# Nanobody variants against a pteridine pyrophosphokinase

This site mixes charged side chains with hydrophobic patches, so a binder has to cover nonpolar surface without leaving a buried charge unpaired. The target is 2-amino-4-hydroxy-6-hydroxymethyldihydropteridine pyrophosphokinase from Candidatus Kinetoplastibacterium, and the binder is a nanobody. All structures and outcomes here come from computation, not from experiment.

Target sequence: MDNVKTYISLGSNQGNSLKNIEEVIKYLKNVFIRTNCKTSRIYLTEPINADGPYFVNAVMQIYLNMEPFALLKKIQETENIFGRIRSYKNAPRTMDIDILLYGQKIIQHQNLIIPHPRMHERLFVLKPLQDIDMYLEIPNHGKINLLIDKINNQKISVIK

Starting nanobody: EVKLVESGGGLVQPGGSLRLSCAASGFIFSYSYMGWYRQTPGKQRDLVADINTSGNAYYGDSVKGRFTISRDNTKNTVYLQMNSLKPEDTAVYYCARIVRDLKEETIYWGQGTQVTVSS

Predicted structure:
Amino acid sequence: MDNVKTYISLGSNQGNSLKNIEEVIKYLKNVFIRTNCKTSRIYLTEPINADGPYFVNAVMQIYLNMEPFALLKKIQETENIFGRIRSYKNAPRTMDIDILLYGQKIIQHQNLIIPHPRMHERLFVLKPLQDIDMYLEIPNHGKINLLIDKINNQKISVIK
Amino acid sequence: EVKLVESGGGLVQPGGSLRLSCAASGFIFSYSYMGWYRQTPGKQRDLVADINTSGNAYYGDSVKGRFTISRDNTKNTVYLQMNSLKPEDTAVYYCARIVRDLKEETIYWGQGTQVTVSS
Repeated sequence: MDNVKTYISLGSNQGNSLKNIEEVIKYLKNVFIRTNCKTSRIYLTEPINADGPYFVNAVMQIYLNMEPFALLKKIQETENIFGRIRSYKNAPRTMDIDILLYGQKIIQHQNLIIPHPRMHERLFVLKPLQDIDMYLEIPNHGKINLLIDKINNQKISVIK
Repeated sequence: EVKLVESGGGLVQPGGSLRLSCAASGFIFSYSYMGWYRQTPGKQRDLVADINTSGNAYYGDSVKGRFTISRDNTKNTVYLQMNSLKPEDTAVYYCARIVRDLKEETIYWGQGTQVTVSS
């Protein structure tokens, strides 16, 4: 297997969200210790369509030897580790991890869509991606710097 | 394409038990988060229980200790064992496939099965 350039999104809106993101980044760096790994700055962001709590978001770039569905399984295991504590009815999960890109692959499956179908519409994805690779192009959607310029109604700020 | 078919609802006396089943197709079941929701007339659907891909479960406070969610990945089926049923548990129960997607959840619903707890 070749080392494939992969991007994943991290989000938390429950508990100490900043600490959750920092701990997941540390955990995943240890899981993928023998690969090149870059992390974005950490952002405070609004919920999409609800009056819910603000999110803390980041993106990681990881070069992987892992197949896309094996990566999906590893991500779900990681979410289960960090999201197993739920303190009230209908509480959000404490950790969301999504696959954004897997090299130049295009996957259309009920369980996995790559490139992520809404990544091009979300500042909480695009701004962290820009930290890592300002010239990144999303297959079929174009350069992220142009996509960011089109979005004017999403609040985002850097925490770290 | 995604299809969820519930069974096992019915009429039961208080203190009784029921087991709900949900047969799933149109996706890879073992890679999916599953759940049970319930709805009384005039109210939103409430989470009863969910179960992740590793078999770890979460329960609403009103059913904790009485209900058990489980899954059988070889049969593509999720179950809800309901014990010590109360009149307050009367509702339509829905099987759910839960997909998280960049801060959002999309829920695929079954048709629902009626559970009635009546003395």

Numbering is sequential along each chain and follows no antibody scheme. Each variant is built on and compared with the working design, the best so far, which is initially the starting nanobody. Changes carry forward only where stated.

## R100W/E104Q

In the binder's CDR3, R100 pairs with target D96 and lies against the like-charged R93. Binder E104 touches target I48 and forms salt bridges with R118 and R122. Grafting R100W/E104Q onto the working design loosens its predicted grip. No reliable pose emerges, plausibly because neutral replacements give up the salt bridges at both positions.

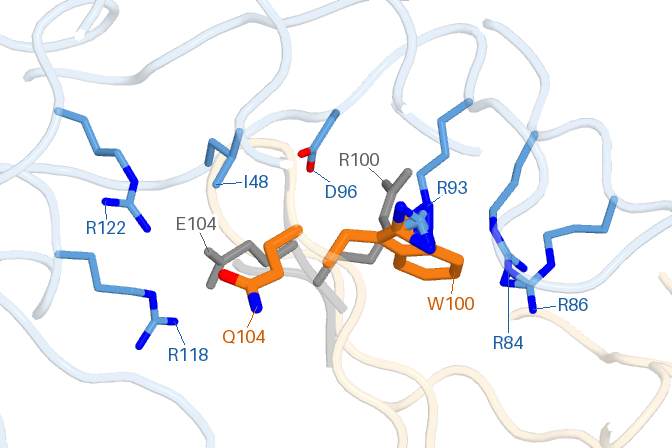
R100W/E104Q, with old side chains in gray, new ones in orange, and target residues including R93, D96, R118 and R122 in blue. The close-ups each come from a single predicted structure, whose polar contacts are dashed; the discussion ignores those that don't recur across predictions.

## Y31W/D101S

Y31 in CDR1 rests on target F69 and L72, and its backbone hydrogen-bonds to Q76. D101 in CDR3 bonds to target H116 and pairs with R118. As long as Y31W/D101S is included, the binder is expected to underperform the working design. Its placement is uncertain. Tryptophan may be too bulky beside the target helix, though its effect cannot be separated from the serine's.

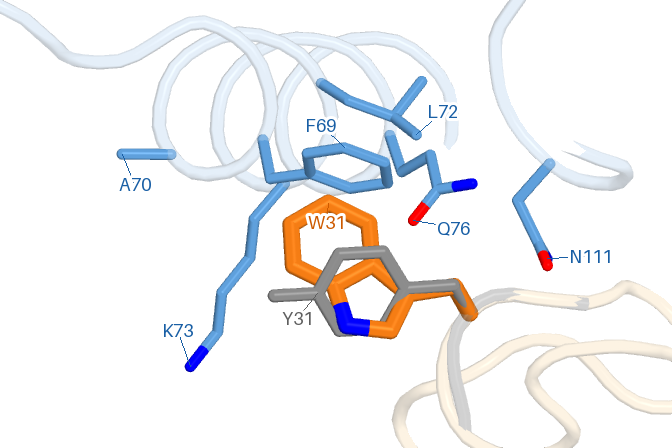
Y31W laid onto the earlier pose, near target F69, L72, K73 and Q76.

## D101G/L102I

Binder D101 contacts target H116 and R118. Its CDR3 neighbour L102 nestles among target D98, H116, F124 and V125, with a backbone hydrogen bond to D98. D101G/L102I appears to impair modelled binding. The new contacts are unresolved, but glycine may slacken the loop, and isoleucine, branched close to the backbone, may fit leucine's space poorly.

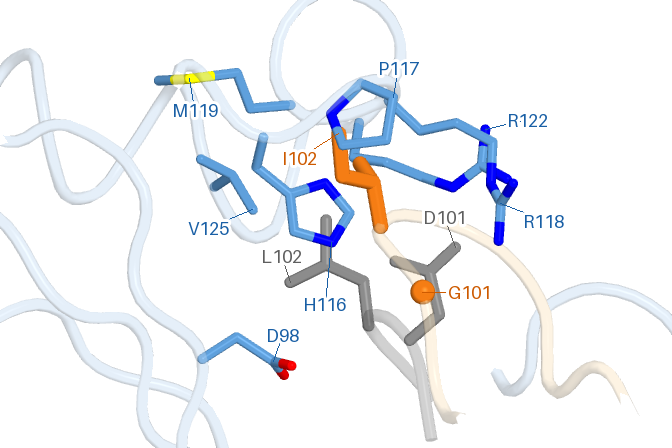
D101G/L102I laid onto the earlier pose, near target D98, H116, R118 and V125.

## L102K/E104Y

Binder L102 covers target F124 and V125, while binder E104 pairs with target R118 and R122. The prediction flags L102K/E104Y as probably looser than the working design. It yields no dependable complex. Likely costs are a charge placed against nonpolar surface and arginines left without their acid.

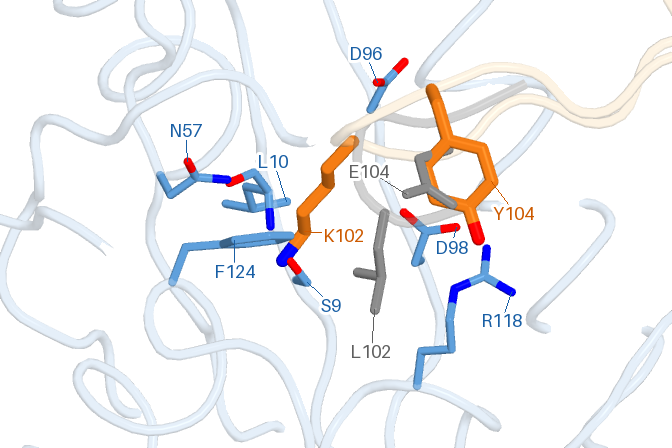
L102K/E104Y laid onto the earlier pose, near target D96, D98, R118 and F124.

## R100Y/E104D

Binder R100 forms a salt bridge with target D96, as binder E104 does with target R118 and R122. Basically, R100Y/E104D pushes predicted binding downward. The binding geometry is unclear. Tyrosine cannot replace the ion pair, and aspartate, though still acidic, may be too short to reach the arginines.

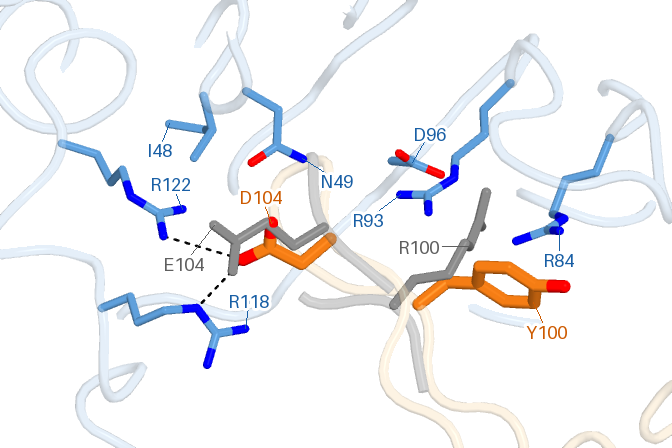
R100Y/E104D with target R93, D96, R118 and R122.

## Y33W/K103E

Y33 in CDR1 touches target Q76 and R93 and hydrogen-bonds to E79 and N80. K103 in CDR3 runs along target I48, F55 and F124, bonding to T45 and the E46 backbone. The Y33W/K103E variant loses predicted affinity. No pose is convincing. Glutamate cannot donate lysine's hydrogen bonds, which may explain the loss, although tryptophan could contribute.

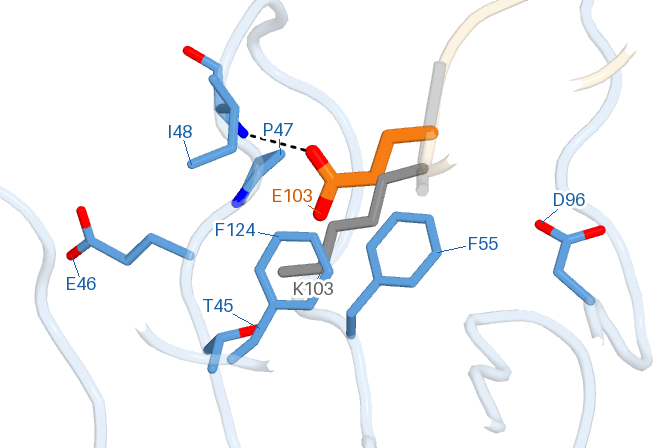
K103E with target T45, E46, I48, F55 and F124.

## L102I/E105Q

In CDR3, L102 sits against target H116, F124 and V125, whereas E105 has no lasting target contact. Grafting L102I/E105Q onto the working design weakens its computed grip. The complex is poorly defined. Both isoleucine-containing variants rank lower, suggesting that shape matters at binder position 102 as well as hydrophobicity.

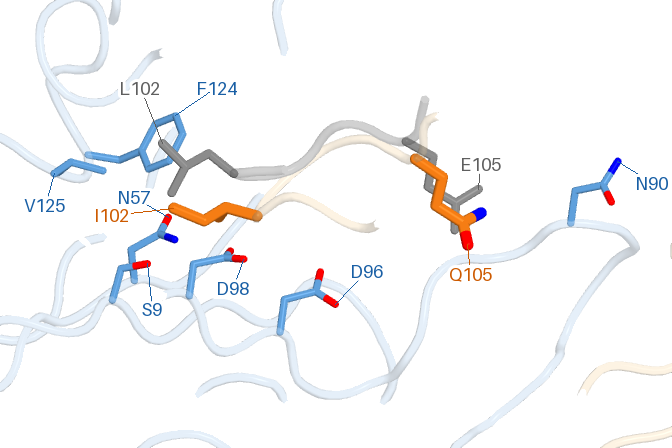
L102I/E105Q with target N90, D98, F124 and V125.

## G26T/K103Y

G26 in CDR1 grazes target Q110, and binder K103 reaches past target F55 and F124 to T45 and E46. With G26T/K103Y included, the binder is predicted to trail the working design. Its contacts cannot be assigned. A rigid ring may be unable to follow lysine's path, and replacing glycine could strain CDR1.

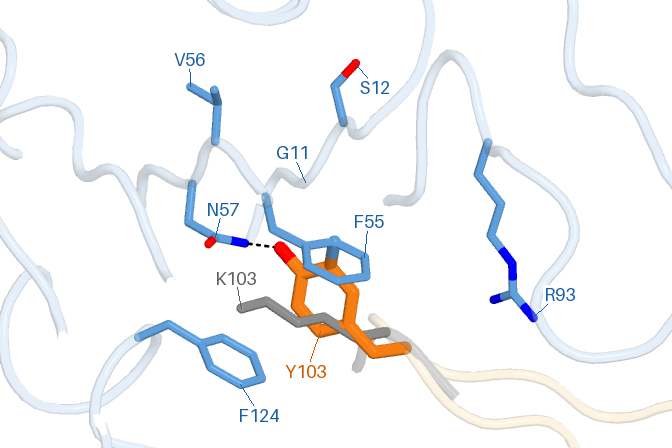
K103Y with target F55, N57, R93 and F124.

## Y31K/I98V

Binder Y31 leans on target F69 and L72, while I98 in CDR3 makes no consistent contact. Y31K/I98V appears to impair binding in the model. There is no trustworthy pose to inspect. Lysine may suit this nonpolar patch beside target K73 poorly, or valine may alter the support for CDR3.

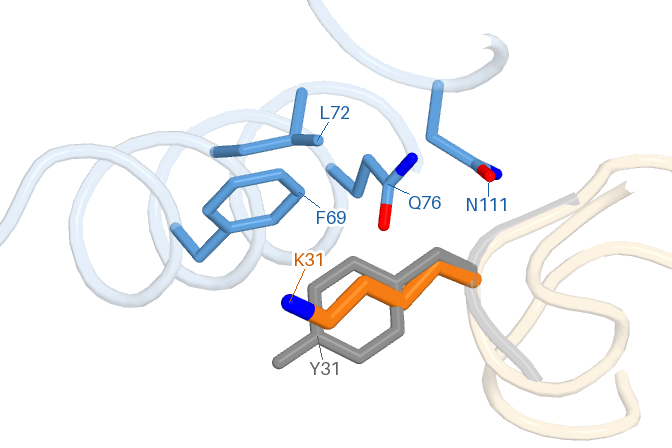
Y31K laid onto the earlier pose, near target F69, L72, Q76 and N111.

## D50Q/L102D

D50 in CDR2 has no regular target partner, and binder L102 lies against target D98, F124 and V125. D50Q/L102D is flagged in the prediction as probably weaker than the working design. The pose is unsettled, but burying an acid next to target D98 is a likely penalty.

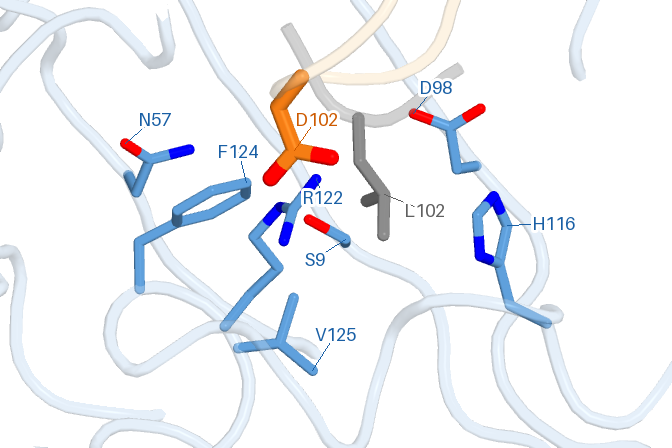
L102D laid onto the earlier pose, near target D98, H116, F124 and V125.

## R97K/R100N

In CDR3, R97 hydrogen-bonds to the side chain and backbone of target Q110, and R100 contacts target R93 and D96. In short, R97K/R100N pushes computed binding down. No clear arrangement results. Lysine may not reproduce arginine's hydrogen bonds, and asparagine has no charge to offer target D96.

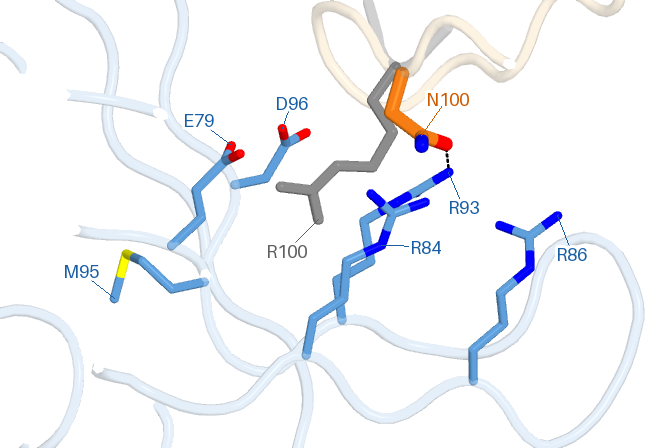
R100N with target R84, R86, R93 and D96.

## D101A/K103R

Binder D101 engages target H116 and R118. Binder K103 bonds to target T45 and E46 while lying along I48, F55 and F124. The D101A/K103R variant gains a great deal of predicted affinity and becomes the working design.

R103 keeps lysine's hydrogen bonds and aromatic neighbours and adds a bond to target N57. A101 still touches target H116 but gives up the hydrogen bond and salt bridge. Elsewhere, binder V2, Y58 and L102 pick up target Q110, S87 and M119, respectively. Arginine's broader set of donors plausibly anchors the loop better, although alanine may also help it settle.

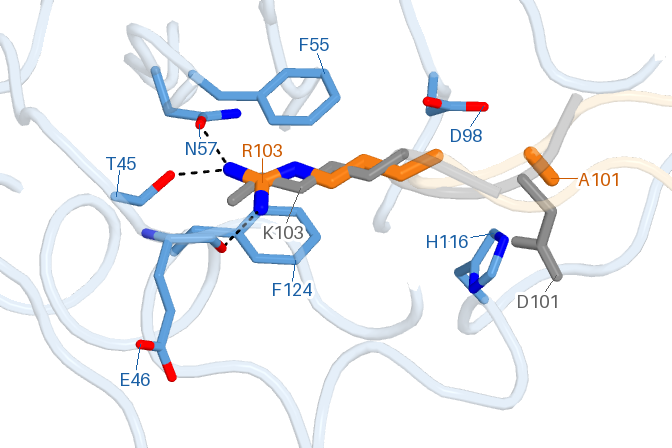
D101A/K103R with target T45, E46, F55, N57, H116 and F124.

## R103M/E104Y

Binder R103 hydrogen-bonds to target T45, N57 and the E46 backbone, and binder E104 pairs with target R118 and R122. Grafting R103M/E104Y onto the working design greatly loosens its predicted grip. No credible pose remains. Methionine offers length without donors and tyrosine lacks the negative charge, so neighbouring polar anchors are probably lost together.

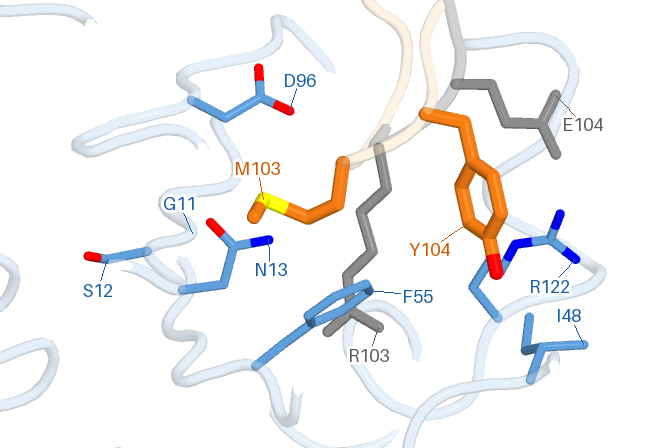
R103M/E104Y with target I48, F55, D96 and R122.

## Y31L/Y33E

In the working design's CDR1, Y31 touches target F69 and K73 and bonds through its backbone to Q76. Binder Y33 hydrogen-bonds to target E79 and N80. As long as Y31L/Y33E is included, the binder is expected to outbind the working design, and both changes carry forward.

L31 retains target K73 and Q76 and adds a backbone bond to N111, while E33 has no stable partner in this model. Binder F27 now meets target Q110, and binder N56 bonds to target N80. Binder T53 trades its bond to target N80 for contact with Q76. Smaller side chains may let CDR1 seat better, and an acid may suit the nearby target arginines.

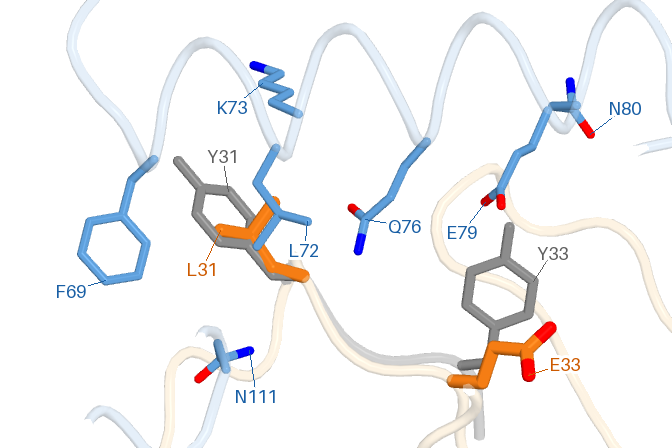
Y31L/Y33E with target F69, K73, Q76, E79, N80 and N111.

## F27T/L102V

F27 in CDR1 rests on target Q110. Binder L102 is surrounded by target D98, L100, H116, M119, F124 and V125. F27T/L102V appears to impair predicted binding.

T27 bonds to target N111. V102 keeps target D98 and F124 but exchanges the rest for G11, D96 and I97. Binder R97 loses a bond to target Q110, and binder R103 loses its bond to target N57. Valine seems too short to fill the hydrophobic pocket and may pull the loop out of position.

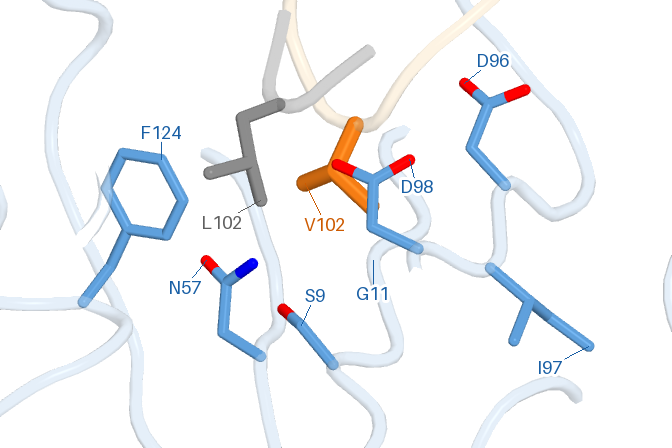
L102V with target G11, D96, I97, D98 and F124.

## N56Q/Y108S

N56 in CDR2 hydrogen-bonds to target N80, and Y108 in CDR3 only brushes target Q110. The prediction flags N56Q/Y108S as probably tighter, and this variant becomes the working design.

Q56 scarcely reaches target N80, and S108 has no persistent contact. Binder N52 now lies against target N80, and binder T53 regains its bond there. Target Q110 loses its contact with binder F27 and a bond from binder R97. CDR2 may fit better around target N80, but these mixed shifts do not clearly explain the gain.

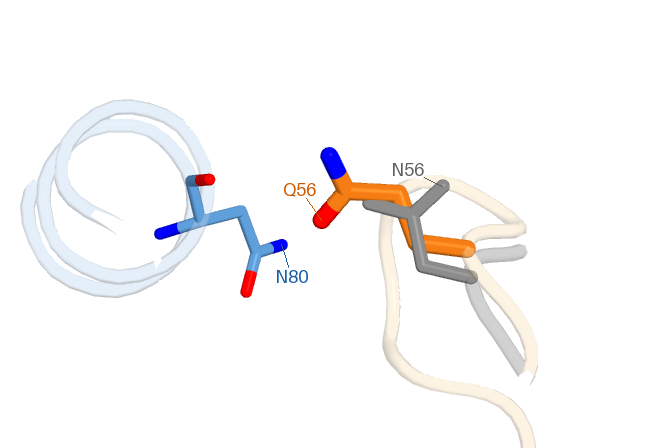
N56Q with target N80.

## N52Q/R103W

N52 in CDR2 touches and hydrogen-bonds to target N80. Binder R103 bonds to target T45, E46 and N57 and lies along I48, F55 and F124. The N52Q/R103W variant loses a great deal of predicted affinity.

Q52 hardly meets target N80, and binder T53 and S54 lose their bonds to it. W103 keeps target F55, N57 and F124 but leaves T45, E46 and I48 for G11, S12, N13 and D96. The longer amide probably disrupts the CDR2 network, and the ring's new contacts seem a poor substitute for arginine's.

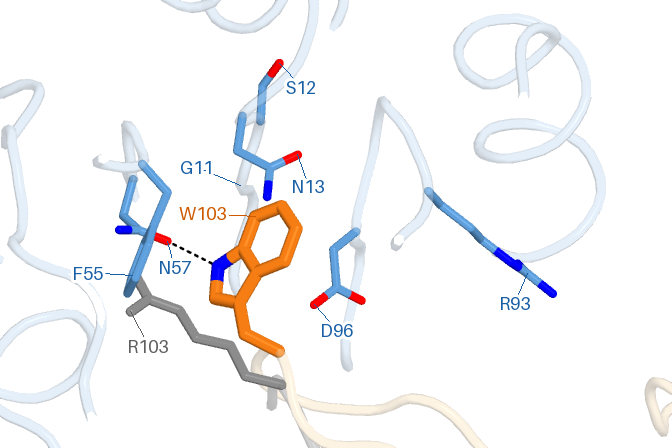
R103W with target G11, S12, N13, F55, N57 and D96.

## Y31L/Y33E/N56Q/D101A/K103R/Y108S

The best design overall carries these changes. It ranks far above the start in predicted binding, and its interface is modelled with confidence.

Final nanobody: EVKLVESGGGLVQPGGSLRLSCAASGFIFSLSEMGWYRQTPGKQRDLVADINTSGQAYYGDSVKGRFTISRDNTKNTVYLQMNSLKPEDTAVYYCARIVRALREETISWGQGTQVTVSS

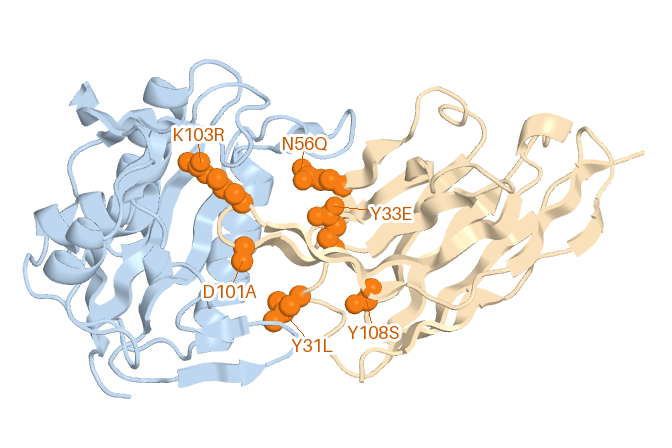
The whole final complex, with the target pale blue, the binder pale orange and side chains that differ from the start as orange spheres.

## What the predictions favor

Changes come in pairs throughout, so preferences at single positions are inferences.

The predictions favor an interface centred on binder positions 102 to 104. Position 102 suits leucine, which reaches target L100, M119, F124 and V125. Position 103 suits arginine, which passes target F55 and F124 to donate hydrogen bonds to T45, E46 and N57. Position 104 suits glutamate, facing target R118 and R122. Binder R100 is best retained despite its positive neighbours, whereas position 101 can be alanine, at least alongside binder R103.

In CDR2, the favored arrangement has short polar side chains, N52, T53 and S54, gathered around target N80. In CDR1, I28, L31 and S32 hold target N111. Binder E33 forms salt bridges with target R84 and R86 in the final model, where binder D50 also pairs with target R86.

On the binder, the predictions argue against charged or beta-branched residues at 102, and against acidic, aromatic or purely nonpolar ones at 103. Variants that shorten or neutralize 104, lengthen 52, or put tryptophan or lysine at 31 also rank lower.